# Fitting an antibody to a mixed polar and hydrophobic site on an S4 domain

A surface that mixes aliphatic side chains with carboxylates, amides and exposed loop backbone poses an awkward chemical problem. A binder has to cover the greasy parts without taking water from polar groups that it cannot offer a new partner. Here that surface belongs to an RNA-binding S4 domain-containing protein from Micrococcales, and the binders are a ranked series of antibody Fv variants.

Target sequence: MSNDASSPHLSIRDDMIRLGQLLKLASLAEDGVEAKALIDNGLVRVNGEIEERRGRQVHPGDTVSVNGVTLRIVRG

Starting antibody: VH: EVQLVQSGAEVKKPGASVKVSCKASGYIFTFFSMHWVRQAPGQGLEWIGGINAKIGSTIYRRKFQGRVTMTADTSTSTVYMELSSLRSEDTAVYYCARFGLQALAYWGQGTLVTVSS VL: DVQVTQSPSSLSASVGDRVTITCRSSQSLLESNGGSFLSWYLHKPGKAPQLLIYEVSNRASGVPDRFSGSGSGTDFTLTISSLQPEDFATYYCMQLHDNILTFGQGTKVEIK

Structure prediction before any mutation:
């Protein structure tokens, strides 16, 4: 194996989670105000694209990047 | 203005450890990860790892796993990198760099670590 | 494992020359939006590296428009359209993939 490491996973219990709630679940935001600040500052990407909406639906198989960390979403 | 100010130069013997600090200012510390990059004499840039300042999770280059520890202190807006079991090959300038724009946009001034007998 | 190789390792050029540096990844860097997390840096001895280009083709703040980036997939290019005296330096590409940052080995641009 070379120098690569695997990306962390975030498990969700349903088939979908809204982005704002995902950020709280991952402890990347304490509340909705902080989640909105992250999104509004362009610090959150879904599947490689900057996401502008807190209500974006995120599903198992998606990736979510919060500036410096990429999480793979999986069904728990 | 984003600023990253690193601790001063270190001289160490083989087998010792070194801990370098990087104090951040000018931005919301917990919104960005901090990464460490080094350059040994005559060599290119080498990524060591990074730390998420909010939750403290880390990703290390495999070469350094087991020898490097990164921590963040949100109360002082400071990230630390500790490298253990030092060898002469670890002689390098160590940089902290703040992640942003899916790249390393802001850099500290560098810390020379010299490992010699 | 992903490897990133720059070409050439060094070059000599004169002020005013067009300079082209390539960066090749062993794996495709395409994201779902068709973009890639590939960036370019300028580095001079005794100074910290400086971000020039991010996400393949975007100039960082304050970077002159003589610097441009292009490419997709595995092949990426940094172009300096008219080399200036302050551009003699070592240039690095860096890829971000799966939370791992990988630098190319560098390209030294020297005055002829």
């Amino acid at each position: 194996m070379s120098n690569d490491a695997s990306s962390p996973h975030l498990s969700i219990r349903d088939d979908m989670i809204r982005l704002g709630q995902l950020l709280k679940l991952a402890s990347l935001a304490e509340d909705g105000v902080e989640a909105k600040a992250l999104i509004d500052n362009g610090l959150v990407r879904v599947n490689g694209e900057i996401e502008e909406r807190r209500g974006r639906q995120v599903h198992p198989g998606d990736t979510v990047s919060v500036n410096g960390v990429t999480l793979r979403i999986v069904r728990g | 203005e984003v600023q990253l100010v690193q601790s001063g130069a270190e001289v160490k013997k083989p087998g010792a450890s070194v801990k370098v600090s990087c104090k951040a200012s000018g931005y919301i510390f917990t919104f960005f990860s901090m990464h460490w990059v080094r350059q040994a004499p005559g060599q290119g840039l080498e990524w060591i790892g990074g730390i998420n300042a909010k939750i403290g999770s880390t990703i290390y280059r495999r070469k350094f796993q087991g020898r490097v520890t990164m921590t963040a202190d949100t109360s002082t807006s400071t990230v630390y990198m500790e490298l253990s079991s030092l060898r002469s090959e670890d002689t390098a300038v160590y940089y902290c760099a703040r992640f942003g724009l899916q790249a390393l946009a802001y850099w500290g001034q560098g810390t020379l670590v010299t490992v010699s007998s | 494992d992903v490897q990133v190789t720059q070409s050439p390792s060094s070059l000599s050029a004169s002020v005013g020359d067009r300079v082209t540096i390539t960066c090749r990844s062993s794996q495709s860097l395409l994201e779902s939006n068709g973009g890639s997390f590939l960036s370019w840096y300028l580095h001079k001895p005794g100074k910290a590296p400086q971000l020039l280009i991010y996400e393949v083709s975007n100039r960082a703040s304050g970077v002159p428009d003589r610097f441009s980036g292009s490419g997709s997939g595995t092949d990426f290019t940094l172009t300096i359209s008219s080399l200036q005296p302050e551009d003699f330096a070592t240039y690095y590409c860096m890829q971000l993939h799966d939370n791992i940052l990988t630098f190319g080995q560098g390209t030294k641009v020297e005055i002829k």

Every structure and outcome here comes from computational prediction, and none from an assay. Antibody residues are marked heavy or light and numbered sequentially along each chain. Each round makes one change to the reference, meaning the best design so far, and is judged against it.

## Round 1: heavy F32->P

With heavy F32->P, in CDR-H1, the modelled interface deteriorates, and the starting design remains the reference. Neither antibody is placed reliably on the target, so contacts cannot explain the difference. Proline removes both an aromatic ring and a backbone NH while restricting the loop, and any of these could matter.

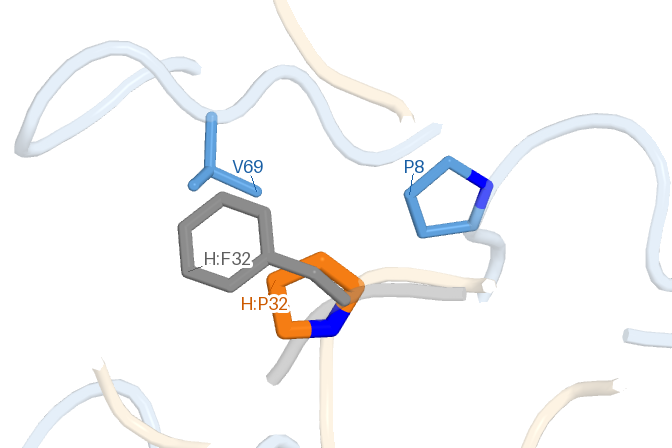
Heavy F32->P near target P8 and V69, with the old binder laid onto the new pose; the old side chain is gray, the new one orange and target residues blue. Each close-up shows one of several predicted models, with close polar atoms joined by dashes; some don't hold up in repeat predictions, and the text doesn't count them.

## Round 2: heavy K54->R

Heavy K54->R, in CDR-H2, is predicted to be damaging, so lysine stays. The positive charge survives, but a compact ammonium group becomes a broad, flat guanidinium. Shape may therefore count alongside charge, although the docking is too uncertain to show how.

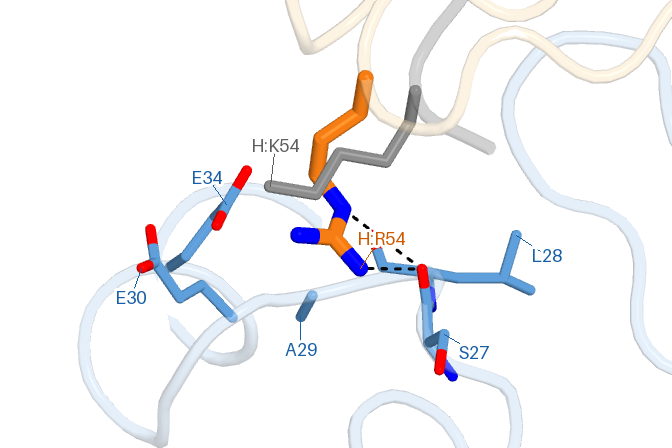
Heavy K54->R beside target S27, L28, A29, E30 and E34.

## Round 3: heavy F32->V

The modelled interface deteriorates with heavy F32->V, and the change is dropped. Valine is still hydrophobic, but it is shorter and branches next to the backbone. Without a trustworthy pose, we can only infer that hydrophobicity alone does not satisfy this CDR-H1 position.

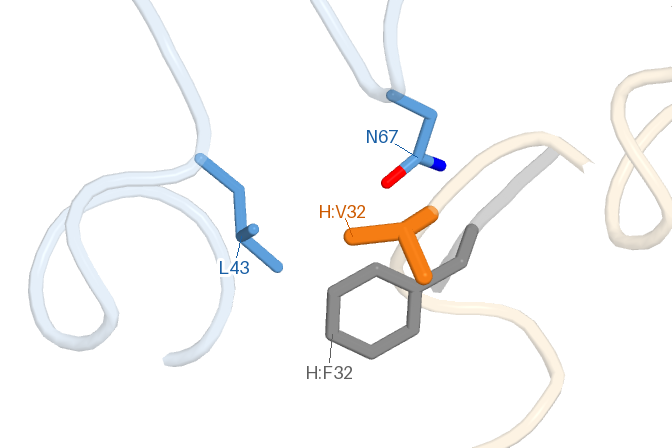
Heavy F32->V with target L43 and N67.

## Round 4: heavy S33->L

One residue along CDR-H1, heavy S33->L is predicted to be damaging, and serine is retained. A small hydroxyl-bearing side chain gives way to a bulky hydrocarbon. Crowding is plausible, but neither complex is defined well enough to identify a clash.

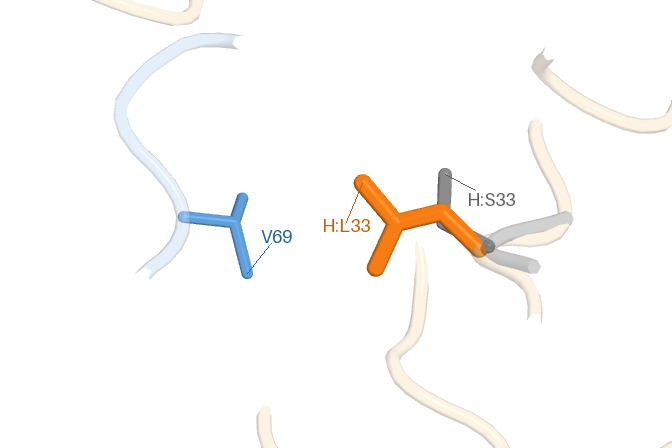
Heavy S33->L near target V69, with the old binder superimposed on the new pose.

## Round 5: heavy F32->W

Heavy F32->W makes the modelled interface deteriorate, leaving the reference as it is. Tryptophan preserves aromatic character while adding bulk and an NH. The placement remains unresolved, but since proline, valine and tryptophan all fall behind, phenylalanine's particular size and shape may suit this position.

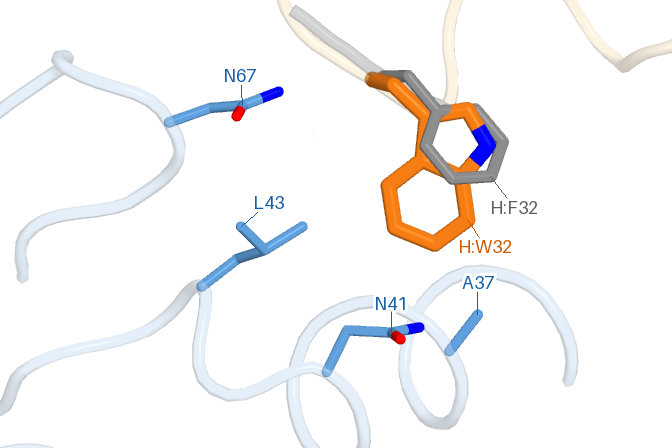
Heavy F32->W among target A37, N41, L43 and N67, with the old binder laid onto the new pose.

## Round 6: heavy N52->K

In CDR-H2, heavy N52->K is predicted to be damaging and is set aside. A short neutral amide becomes a long cation, which would be costly to bury without a partner. There are no dependable contacts against which to check that idea.

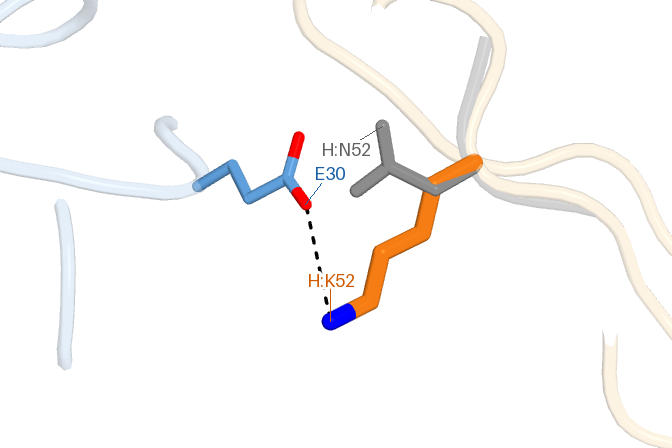
Heavy N52->K near target E30, with the old binder overlaid on the new pose.

## Round 7: heavy L101->I

After heavy L101->I, in CDR-H3, the modelled interface deteriorates, so leucine stays. These isomers differ in where the side chain branches. Moving the branch toward the backbone could alter the loop's preferred shape, though the uncertain poses leave the cause open.

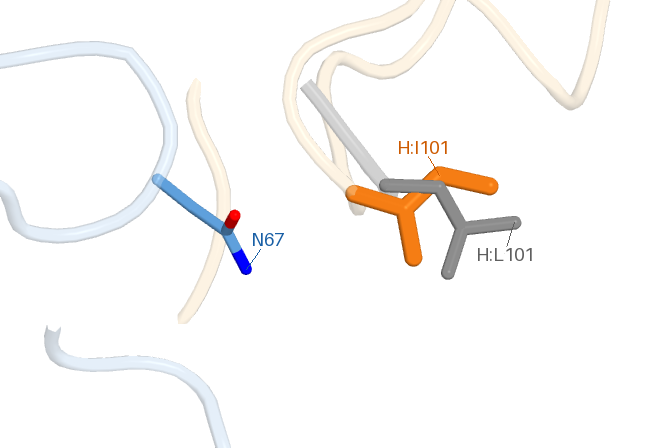
Heavy L101->I with target N67.

## Round 8: heavy G100->A

Heavy G100->A is predicted to be tolerated, ranking about level with the reference, and is not carried forward. The extra methyl group and reduced backbone freedom in CDR-H3 bring no evident gain or cost. The antibody still has no settled position on the target.

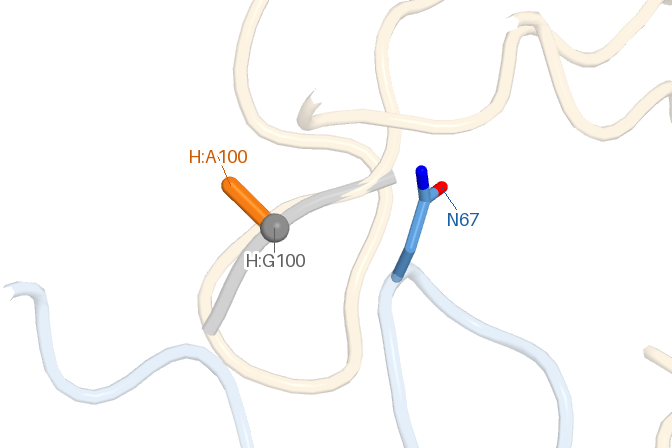
Heavy G100->A with target N67.

## Round 9: heavy F31->W

With heavy F31->W, in CDR-H1, the modelled interface improves, and this variant becomes the reference. The phenylalanine version could not be placed reliably, whereas now there is a pose to interpret. Heavy W31 hydrogen bonds to target E34 and lies against target A37, L38, N41 and L43, a largely helical patch.

Indole matches this mixed surface well. Its broad face can cover aliphatic side chains, while its NH can donate a hydrogen bond to a carboxylate, which phenylalanine's ring cannot. That combination probably helps fix the antibody's orientation, although one substitution cannot separate the added surface from the added bond.

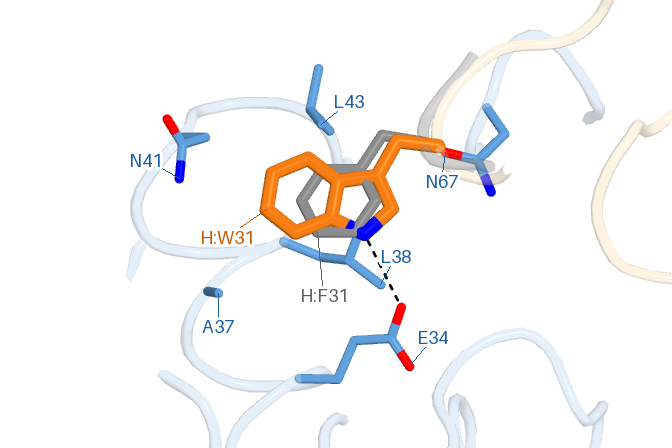
Heavy F31->W with target E34, A37, L38, N41, L43 and N67.

## Round 10: heavy N52->L

Heavy N52->L is predicted to be severely damaging, and the reference keeps its asparagine. That CDR-H2 residue only grazes target L28, N67 and V69, yet with leucine the complex loses its well-defined arrangement. Two of those neighbours are hydrophobic and would seem compatible with leucine, so the contacts do not explain the result. Perhaps the docking of this reference is easily upset by changes in the loop.

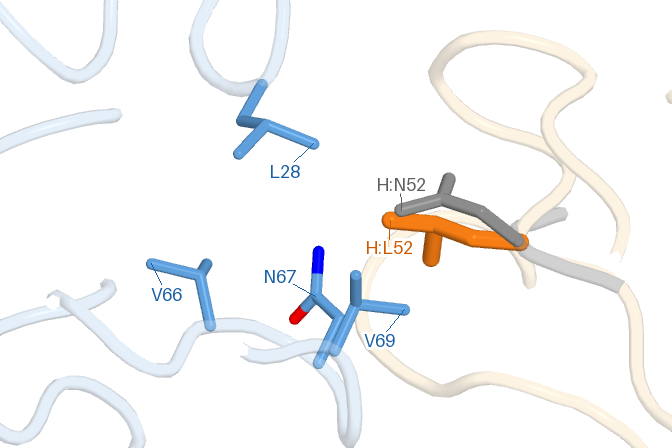
Heavy N52->L near target L28, V66, N67 and V69, with the variant laid onto the earlier design's pose.

## Round 11: light N99->G

The modelled interface deteriorates sharply with light N99->G, in CDR-L3, and the change is discarded. In the reference, this asparagine rests against target V69 and T70 and hydrogen bonds to the backbone of T70. The glycine variant can no longer be positioned with confidence.

An amide is a natural partner for exposed strand backbone. Glycine removes that side chain and also loosens the loop, so the loss may reflect a missing anchor, greater flexibility or both.

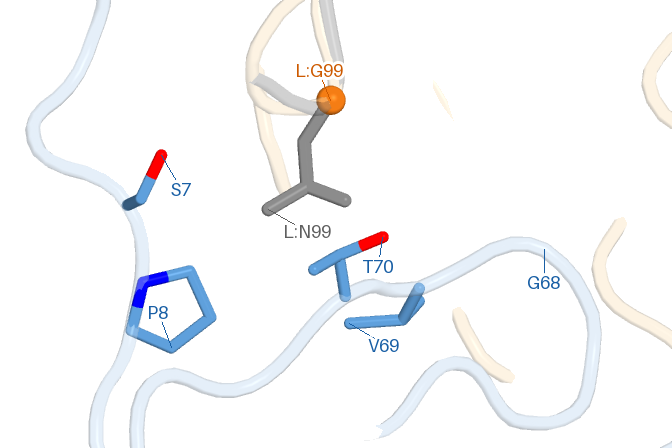
Light N99->G near target S7, P8, G68, V69 and T70, with the variant superimposed on the earlier design's pose.

## Round 12: heavy S57->W

Heavy S57->W is predicted to be strongly advantageous, and it joins heavy W31 in the new reference. Serine at this CDR-H2 position makes no consistent contact with the target. Tryptophan reaches target P8 and V69, spanning residues from the N-terminal loop and a strand far along the sequence.

Proline rings and valine methyl groups both sit comfortably against an aromatic face, so newly buried nonpolar surface is the likely benefit. Elsewhere, light N33 loses its packing against target G48, a loss that the design evidently absorbs.

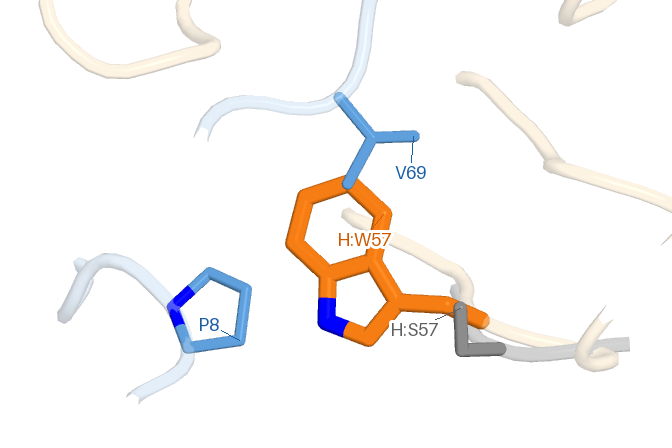
Heavy S57->W with target P8 and V69.

## Round 13: heavy N52->L

When heavy N52->L is made on the reference carrying heavy W57, the modelled interface improves, and leucine is carried forward. Asparagine and leucine both lie against target V69 in this setting, while heavy K54 gives up its contact with target A29. Leucine gains no new partner, but hydrocarbon may be a better match than an amide for the valine.

This same change is predicted to be severely damaging in round 10, and the two backgrounds differ only at heavy position 57. A reasonable inference is that the tryptophan, which also touches target V69, steadies the pose and creates a nonpolar setting for leucine. A substitution's value can reverse when a neighbour changes.

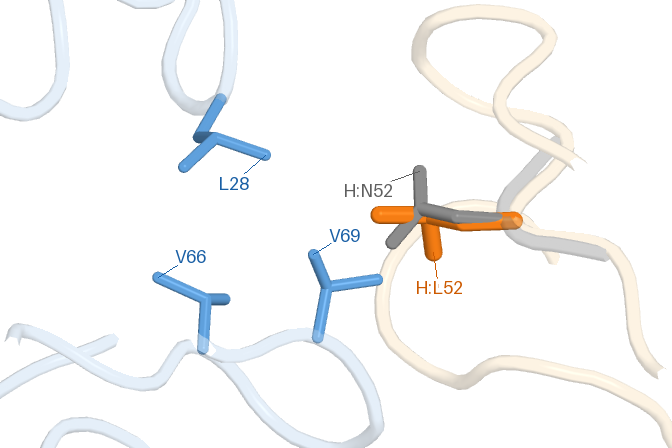
Heavy N52->L with target L28, V66 and V69.

## Round 14: heavy F32->Q

Heavy F32->Q is predicted to be highly damaging, so phenylalanine stays. Its ring sits against target L43 and N67, whereas glutamine only brushes those residues and target G68. A salt bridge appears between light D98 and target R72 but does not rescue the variant.

A flexible, polar amide probably cannot replace a flat hydrophobic face here. Together with the proline, valine and tryptophan results on the starting background, this suggests a preference for an aromatic ring of phenylalanine's size.

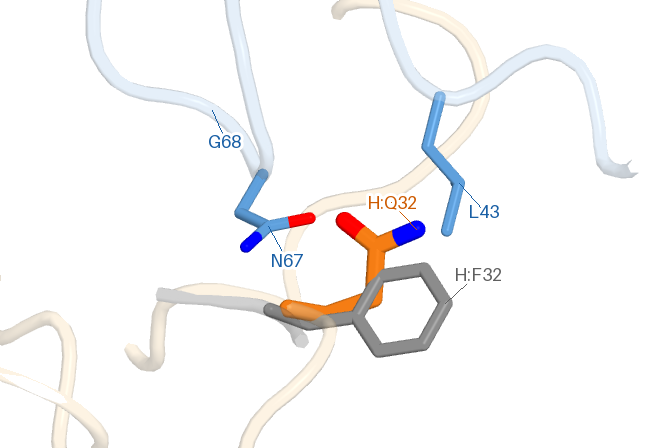
Heavy F32->Q with target L43, N67 and G68.

## Round 15: heavy F99->S

With heavy F99->S, in CDR-H3, the modelled interface deteriorates, and the reference stands. Phenylalanine covers target N67 and G68, where glycine's lack of a side chain lets a ring approach the backbone. Serine trades that packing for a hydrogen bond to the backbone of target N67.

Meanwhile, the main-chain hydrogen bond between heavy S33 and target N67 disappears. The design thus seems to exchange one polar interaction for another while surrendering the ring's coverage.

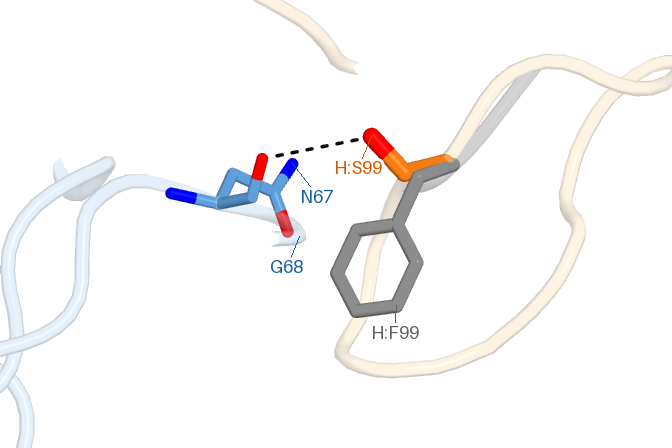
Heavy F99->S with target N67 and G68.

## Round 16: heavy F99->Q

Heavy F99->Q makes the modelled interface deteriorate steeply and is not kept. Glutamine preserves phenylalanine's contacts with target N67 and G68 and adds a hydrogen bond to the N67 backbone. Heavy I55 also picks up a contact with target M1.

As with serine, however, heavy S33 loses its main-chain bond to target N67. Both polar replacements may compete for or displace this piece of target backbone. The contacts do not explain why glutamine's penalty is the larger, but they show that added interactions need not mean a better prediction.

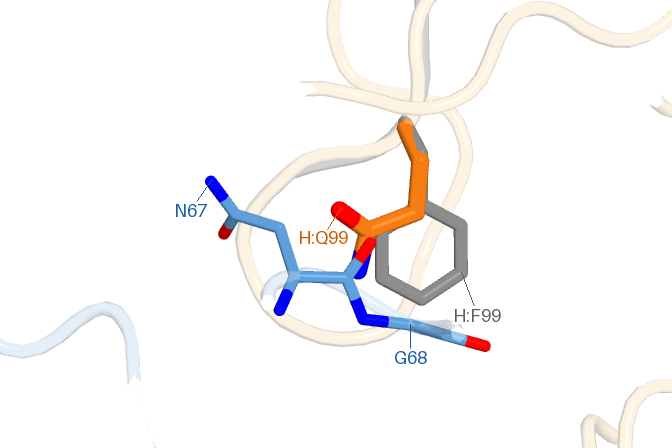
Heavy F99->Q with target N67 and G68.

## The best design and what the target favors

The best design of the series carries heavy F31->W, S57->W and N52->L. Its modelled interface is greatly improved over the start, and its pose is predicted with confidence.

Final antibody: VH: EVQLVQSGAEVKKPGASVKVSCKASGYIFTWFSMHWVRQAPGQGLEWIGGILAKIGWTIYRRKFQGRVTMTADTSTSTVYMELSSLRSEDTAVYYCARFGLQALAYWGQGTLVTVSS VL: DVQVTQSPSSLSASVGDRVTITCRSSQSLLESNGGSFLSWYLHKPGKAPQLLIYEVSNRASGVPDRFSGSGSGTDFTLTISSLQPEDFATYYCMQLHDNILTFGQGTKVEIK

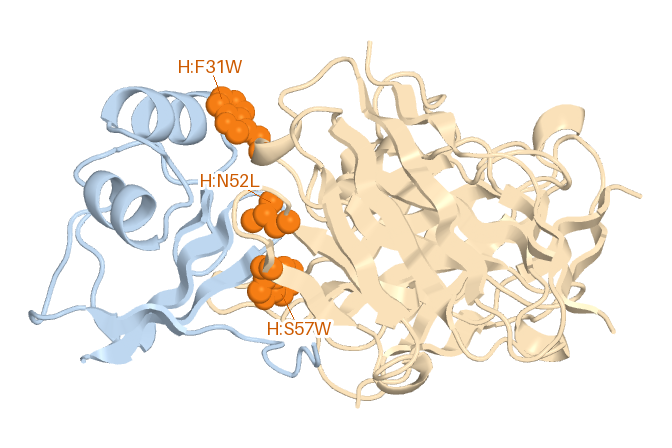
The whole final complex, with the target pale blue, the antibody pale orange and side chains that differ from the start as orange spheres.

The predictions favor aromatic side chains over the target's small hydrophobic patches. Heavy W31 covers the helical patch and bonds to target E34, while heavy W57 spans target P8 and V69. Leucine at heavy 52 also meets V69, but is favored only with heavy W57 present. Around the target's N67 and G68 loop, phenylalanine is the best residue tried at heavy 32 and 99, and the small heavy S33 supplies a main-chain hydrogen bond.

Polar partners complete the modelled interface. Heavy K54 forms salt bridges with target E30 and E34, and light N99 hydrogen bonds to the backbone of target S6 and T70. Light E55 pairs with target R45, and light S32 and N33 bond to the backbone of target N47 and G48 respectively, although no round tests these three positions.

The predictions disfavor polar replacements for either phenylalanine, a different size or shape at heavy 32, and glycine at light 99. On the less certain evidence of the starting background, they also disfavor leucine at heavy 33, lysine at heavy 52, arginine at heavy 54 and isoleucine at heavy 101. Overall, they favor adding well-fitted nonpolar surface while preserving the existing hydrogen bonds to the target's backbone.